Side-chain substitutions in a minibinder against an Acidilobus THUMP domain-containing protein

The target is a THUMP domain-containing protein from Acidilobus, or possibly one domain of it: MDTVVARDPSARFEATGYRGVVEVYSSLSPDEIARQFLLYQHAFIARVVPVLACSTPERLGEAMARLVPKGLSAGLELKVRVPLKGRVSEGAVKEALRVAGVALRGREANLKVVVESVGDCLLISVGEWRSCGPHCAVLVPVLP

The starting design is a minibinder of 94 residues: SNRFVIEYLPVKSPQELEDALAEAGELTVRRLMEEAGLSEERARVIAAQALRSDLASFIRGLEADPEVDPEFLREMRELYERLDAYVRELEARQ

This is the structural model for those sequences.
């Protein structure tokens, strides 16, 4: 019945500079992180995303090619924040993913490639959303 | 070490957050009774302990944010102390 704090007391919480968005560093694996958040209904959380890779915008295609097999069929969810806003377009991200071999689908696809910026980095995850509370979704990794 | 990103719900009134906490607790109790076969009394202890841990993680996230409203942080710490007292009361009944 543990949150990350209870199961990994050494977990390190870091501000991102974005309101309500926190990075957490932990010894838990991406699968273990997702399972912790699925155990109970969370009152305060909107999203939990275990990070599988990070990249600069210029290396996104390389990072994606290392992360996923060619032909992966998935929808894209993209959240770009300052300072990358205006430097990273949805079109450029889609092209990088297409070059890496991802077959991009619409909103109805269950499998998602989730890309979001924190600072100068694009954080990449691949998985399926599962409910973790009345307003909560956690991305359960598919590929590790 | 592995990294994950948590996005918290937008700041609302303290009352709305307390109500959400109560709702999440009741849903957890129901799930524990239905899926794990626990008695209501034991399910309530486990649910309360889980919510205390969730609130502690939320507070640590707030403490890491230099732009947090200090009054909101204080109110959340007070909520934690009330929840902790409730958990300890339930544990004493076991």
């Amino acid at each position: 019945m543990d949150t990350v704090v209870a199961r990994d007391p050494s977990a390190r919480f870091e501000a991102t500079g974005y309101r309500g968005v926190v990075e957490v560093y932990s010894s838990l694996s991406p699968d273990e992180i997702a399972r912790q958040f699925l155990l109970y209904q969370h009152a305060f959380i909107a999203r939990v995303v275990p990070v599988l890779a990070c990249s600069t915008p210029e290396r996104l295609g390389e990072a994606m090619a290392r992360l996923v097999p060619k032909g992966l069929s998935a929808g894209l969810e993209l959240k770009v924040r300052v300072p990358l806003k205006g430097r990273v377009s949805e079109g450029a991200v889609k092209e990088a993913l297409r070059v890496a071999g991802v077959a991009l689908r619409g909103r109805e696809a269950n499998l998602k490639v989730v890309v979001e910026s924190v600072g100068d980095c694009l954080l990449i995850s691949v998985g399926e959303w599962r409910s973790c509370g009345p307003h909560c979704a956690v991305l359960v990794p598919v590929l590790p | 070490s592995n990294r994950f990103v948590i996005e918290y719900l937008p700041v609302k009134s303290p009352q709305e957050l307390e109500d959400a906490l109560a709702e999440a607790g009741e849903l957890t109790v129901r799930r524990l009774m239905e899926e794990a076969g626990l008695s209501e009394e034991r399910a309530r202890v486990i649910a309360a302990q889980a919510l205390r841990s969730d609130l502690a993680s939320f507070i640590r996230g707030l403490e890491a944010d230099p732009e947090v409203d200090p009054e909101f942080l204080r109110e959340m710490r007070e909520l934690y102390e009330r929840l902790d007292a409730y958990v300890r009361e339930l544990e004493a009944r076991q």

The binder's N-terminal strand pairs with the target backbone on both sides, along Gly20 to Ser26 and along Phe44 to Val51. Two binder helices cover the neighboring target loop, Tyr40 to Ile45, with binder Leu17, Leu21, Leu55 and Phe58 gathered around target Phe44. None of these binders has been made or assayed; the structures and binding effects are all predictions. Each trial modifies the best design so far, called the parent, and is compared with it.

Trial 1 is Arg3Met, in the strand. The arginine lies against target Tyr25 and Val51 and forms a salt bridge with Glu23. The predicted effect on binding is essentially nothing, so the parent stays. Methionine keeps those neighbors and the backbone hydrogen bond to Val51, and also reaches target Leu123. The added nonpolar contact may offset the lost charge pair.

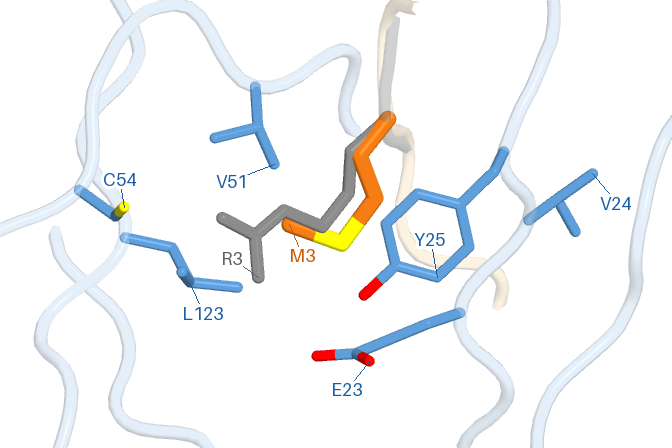
Arg3Met, with the old side chain in gray, the new one in orange, and target residues including Glu23, Tyr25, Val51 and Leu123 in blue. These views use one predicted model apiece and draw its polar contacts as dashes; only those that persist from model to model count as bonds in the text.

Trial 2 is Ser1Trp + Gln49Leu. The terminal serine only grazes target Tyr25 and Ser26, while Gln49, in the second helix, rests on target Met1. The variant's modelled grip is no tighter or looser than before, and neither substitution is kept. Tryptophan spreads over target Ser10, Tyr25, Ser26 and Ser27, whereas leucine has no lasting partner. The changes may cancel, or both may matter little.

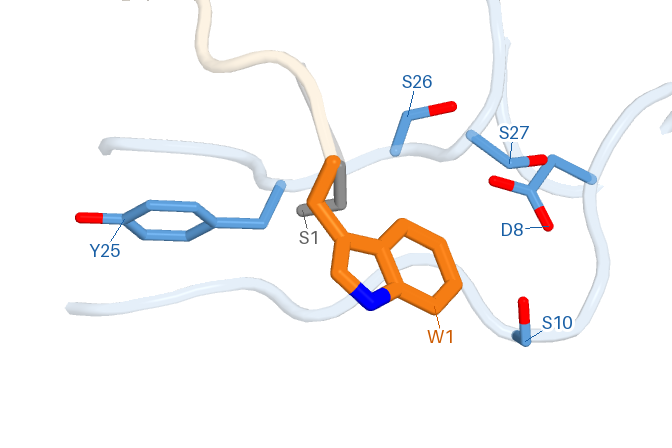
Ser1Trp beside target Ser10, Tyr25, Ser26 and Ser27.

Trial 3, Ser1Gln, changes that lightly engaged serine alone. The complex is predicted to bind about as tightly as the parent, which stays. Glutamine settles against target Tyr25 and Ser26, but a chain end is often mobile, so extra contact there may be worth little.

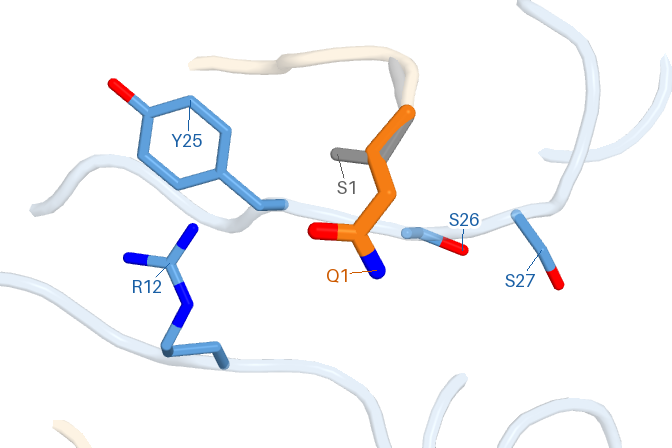
Ser1Gln with target Arg12, Tyr25, Ser26 and Ser27.

Trial 4 is Leu27Ala + Glu67Leu. Leu27, in the first helix, leans on target Gln41, and Glu67, in a loop, brushes target Arg19. Predicted affinity probably stays level, and the pair is dropped. Alanine still touches Gln41, and the new leucine makes no persistent contact. Neither original side chain seems to contribute much in this parent.

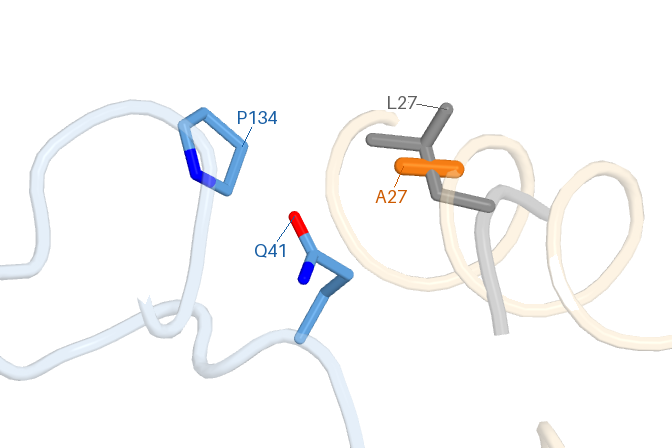
Leu27Ala near target Gln41 and Pro134.

Trial 5 is Phe4Ile + Ala50Ile. Phe4 points from the strand into a hydrophobic patch of target Val4, Val24, Ile33 and Phe37, and Ala50, in the second helix, meets target Tyr40. Together the substitutions do essentially nothing to predicted binding and are not kept. Ile4 holds on to Val24 and Ile33 but gives up the rest of the patch, while Ile50 still meets Tyr40. This suggests that the aromatic ring is dispensable, although compensation between the sites is possible.

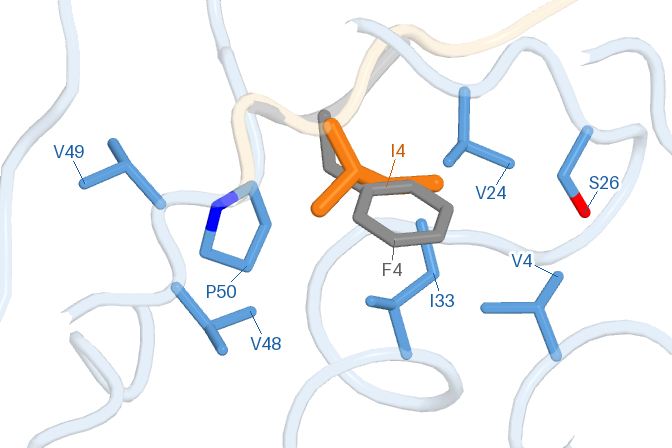
Phe4Ile among target Val4, Val24, Ile33 and Pro50.

Trial 6 is Arg31Gln, in the first helix, where the arginine makes only glancing contact with target Leu38 and Gln41. The variant's predicted grip is far tighter than before, and it becomes the parent. Glutamine hydrogen bonds to the backbone of target Leu38 and Leu39, and also to Gln41. A target helix ends here, and helix ends commonly leave carbonyls without partners, so the likely explanation is that the shorter amide is well placed to cap it. Elsewhere, binder Ser53 and Asp54 gain hydrogen bonds to target Asp2 and Tyr40, respectively.

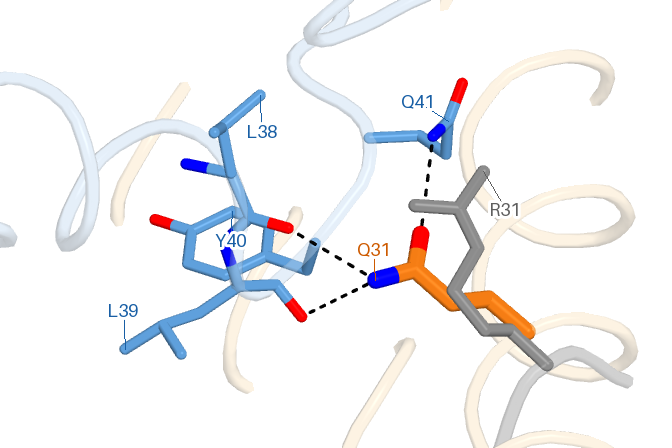
Arg31Gln with target Leu38, Leu39, Tyr40 and Gln41.

Trial 7, Ala50Phe, replaces the methyl group touching target Tyr40 with an aromatic side chain. The modelled complex binds about as tightly as the parent, so alanine stays. Phenylalanine contacts the same tyrosine and nothing more, which suggests that its extra surface goes largely unused.

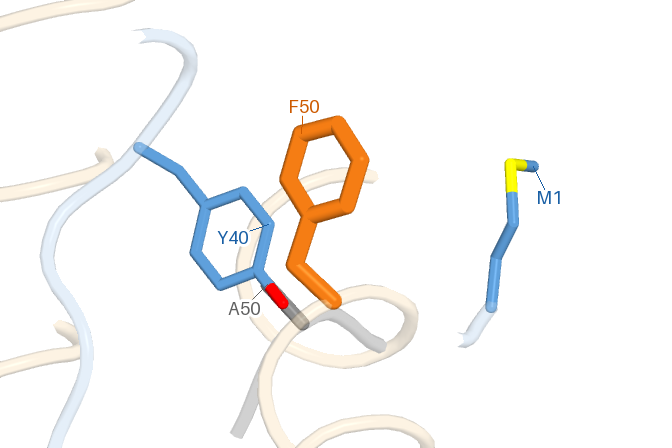
Ala50Phe near target Met1 and Tyr40.

Trial 8 is Ala24Gln. This first-helix alanine sits against target Gln41, Ala43 and Pro134. Computed affinity probably sinks below the parent's, and the variant is set aside. Glutamine does hydrogen bond to the backbone of Gln41 and Ala43, but both it and binder Glu23 lose contact with Pro134, and binder Gln31 loses its bond to target Leu38. The longer side chain may crowd a close approach of helix and loop, disturbing more than its own bonds repay.

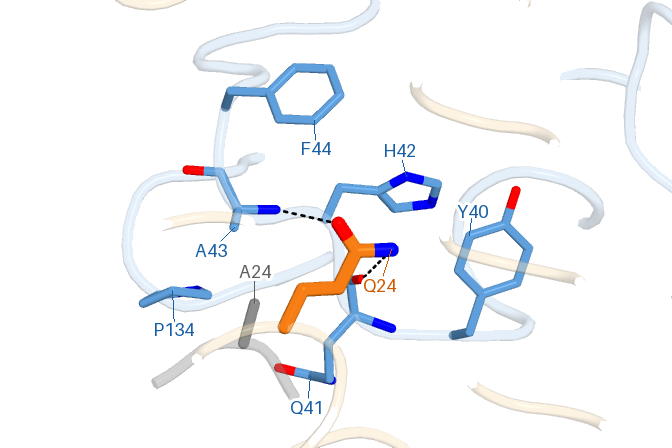
Ala24Gln with the target's Tyr40 to Phe44 segment and Pro134.

Trial 9, Ala50Met, returns to the alanine beside target Tyr40. Its effect on predicted binding is negligible, and the parent is unchanged. Methionine, like isoleucine and phenylalanine, finds only Tyr40. There appears to be room here, but no pocket to fill.

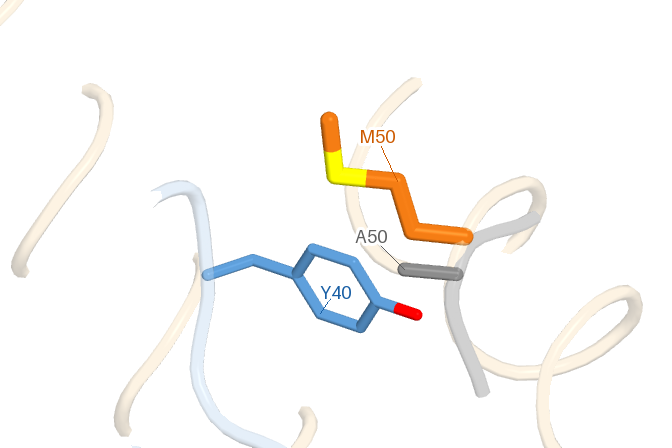
Ala50Met beside target Tyr40.

Trial 10 is Phe4Val + Gly61Val. In this parent Phe4 touches target Val48 and Pro50 as well as its original patch, while Gly61, in the second helix, has no steady partner. The predicted grip is tighter than before, and both substitutions carry forward. Binder Val4 keeps its backbone bond to target Val24 and contacts Val24, Ile33, Val49 and Pro50. Val61 reaches target Val22, as binder Ile6 now does too. Valine suits a strand, and replacing a glycine may fill a gap over Val22, but neither substitution is tried alone, so the gain belongs to the pair.

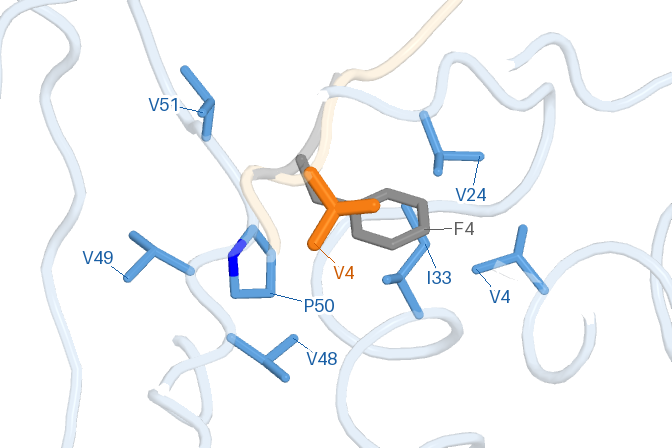
Phe4Val among target Val24, Ile33, Val49 and Pro50.

Trial 11 is Leu27Ala by itself, with the leucine now touching target Gln41 and Pro134. The complex is expected to bind about as tightly as the parent, and leucine is retained. Alanine keeps Gln41 and loses Pro134, which binder Ala20 picks up. As in trial 4, the bulk of this leucine looks optional.

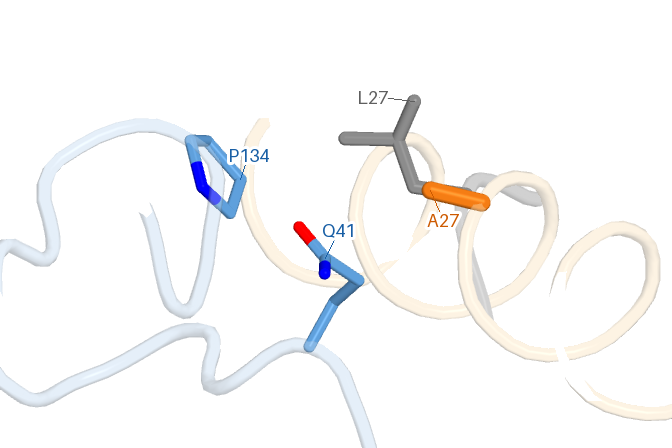
Leu27Ala with target Gln41 and Pro134.

Trial 12 is Ala24Ser, at the alanine facing target Gln41, Ala43 and Pro134. Predicted affinity probably holds level, so the parent stays. Serine remains against Gln41 and Ala43, loses Pro134 and hydrogen bonds to the backbone of target His42. Taken with the glutamine result, this suggests that small size matters more here than hydrogen bonding.

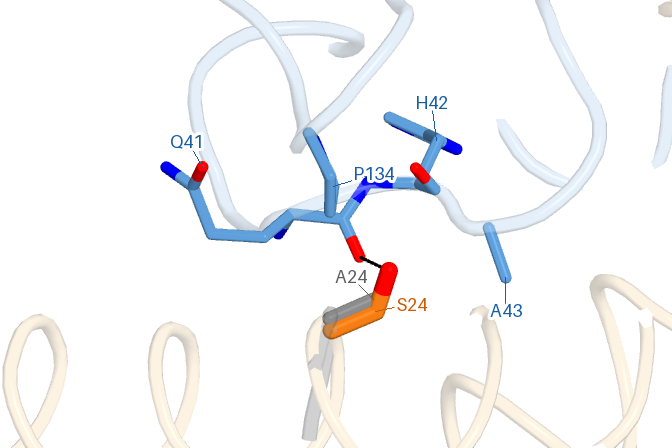
Ala24Ser with target Gln41, His42, Ala43 and Pro134.

Trial 13 is Leu9Ile, just past the strand. Leu9 makes a backbone hydrogen bond with target Phe44 and lies against Phe44, Ile45, Ala46 and His135. The change does essentially nothing to computed binding and is not kept. Isoleucine loses Ile45 and His135 but preserves the backbone bond, which may be the more important interaction.

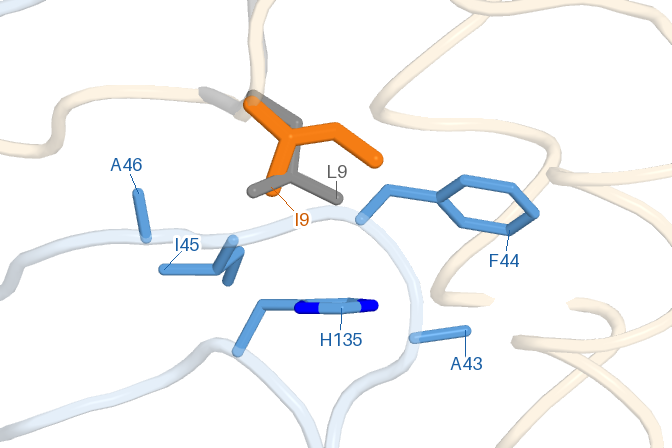
Leu9Ile beside target Phe44, Ile45, Ala46 and His135.

Trial 14, Leu17Ala, shortens a first-helix side chain that rests on target Phe44. The modelled grip is tighter than before, and this variant becomes the parent. Alanine still touches Phe44, and binder Val11 now joins it there. Binder Ala20 and Ala64 also reach target Ala43 and Phe13, respectively, although Asp54 loses its hydrogen bond to target His42. Removing bulk may let the binder settle more closely around Phe44, but the contacts alone do not establish the cause.

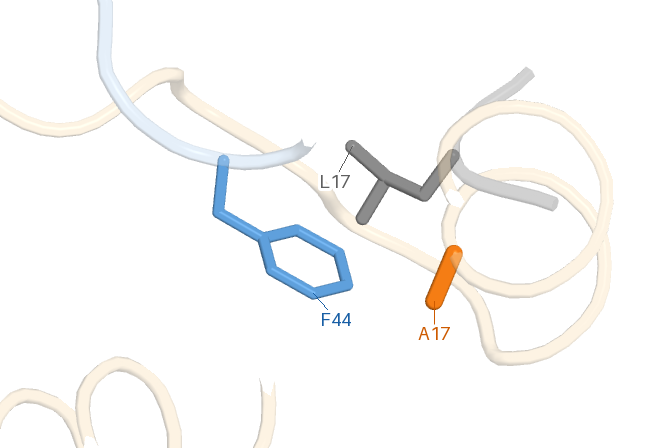
Leu17Ala beside target Phe44.

Trial 15 is Leu9Gln + Ser57Asn. Leu9 still lies along target Phe44 to Ala46 and His135, while Ser57, in the second helix, touches target Met1 and hydrogen bonds to the backbone of Asp2. The complex is predicted to bind about as tightly as the parent, and the pair is dropped. Glutamine keeps the leucine's contacts and adds hydrogen bonds to the backbone of target Ala43 and Ile45. Asparagine merely touches Asp2, and the recently gained contacts of binder Val11 and Ala64 disappear. Gains and losses plausibly balance.

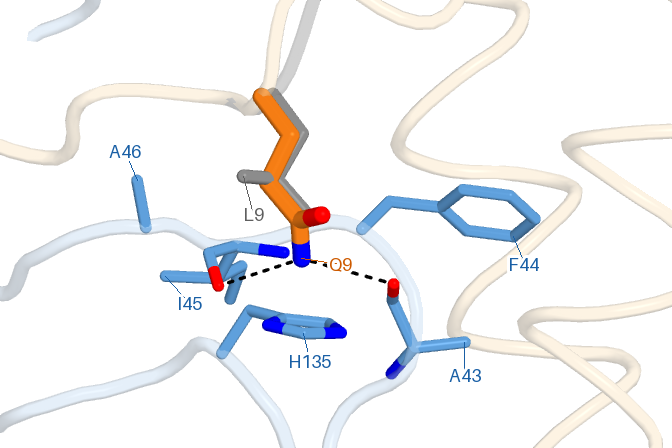
Leu9Gln with the target's Ala43 to Ala46 segment and His135.

Trial 16 is Asn2Val, at the start of the strand. Asn2 pairs backbone to backbone with target Ser26, hydrogen bonds to the backbone of Leu28 and touches Pro30. Computed affinity probably stays level, so asparagine remains. Valine keeps the pairing and Pro30 and trades the Leu28 bond for contact with target Ile33, while binder Val4 loses much of its packing. The exchange appears to be roughly even.

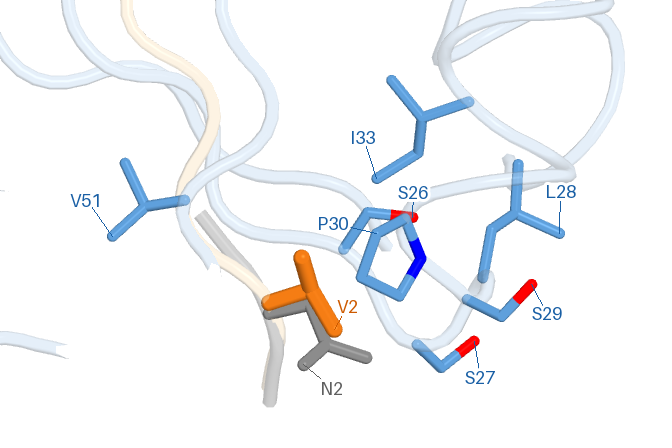
Asn2Val near target Ser26, Leu28, Pro30 and Ile33.

The best design of the series is the trial 14 variant, which carries Phe4Val + Leu17Ala + Arg31Gln + Gly61Val. It is predicted to bind far better than the start, and its interface is modelled with confidence. Its sequence is: SNRVVIEYLPVKSPQEAEDALAEAGELTVRQLMEEAGLSEERARVIAAQALRSDLASFIRVLEADPEVDPEFLREMRELYERLDAYVRELEARQ

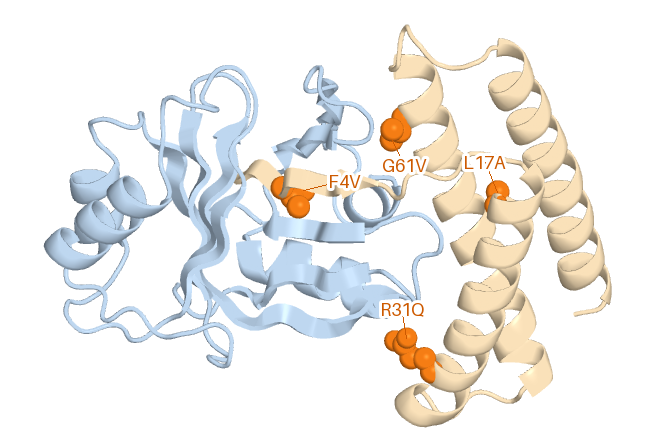
The whole final complex, with the target in pale blue, the binder in pale orange and the side chains that differ from the start as orange spheres.

Against this target, the predictions favor a binder whose residues 2 to 9 pair with the target backbone and whose helices enclose target Phe44. The pairing survives every substitution tried in that segment, and binder positions 2, 3, 4 and 9 all allow some variety. Around Phe44, the best model has nonpolar or aromatic side chains at binder positions 8, 9, 11, 21, 55 and 58, with alanine preferred to leucine at 17. Binder Glu7 forms salt bridges with target Lys79 and Arg81, and Asp54 bonds to the backbone of the Phe44 loop, though neither is varied here.

The clearest predicted preference is for glutamine at binder position 31, where its amide can satisfy the backbone at the end of a target helix. Valines at 4 and 61 are favored as a pair, each against a nonpolar part of the target. Position 24 is best kept small, as alanine or serine, and glutamine there is to be avoided. Larger side chains at 1 and 50 bring no predicted benefit, and a new hydrogen bond is not enough to improve predicted binding when established contacts are lost around it.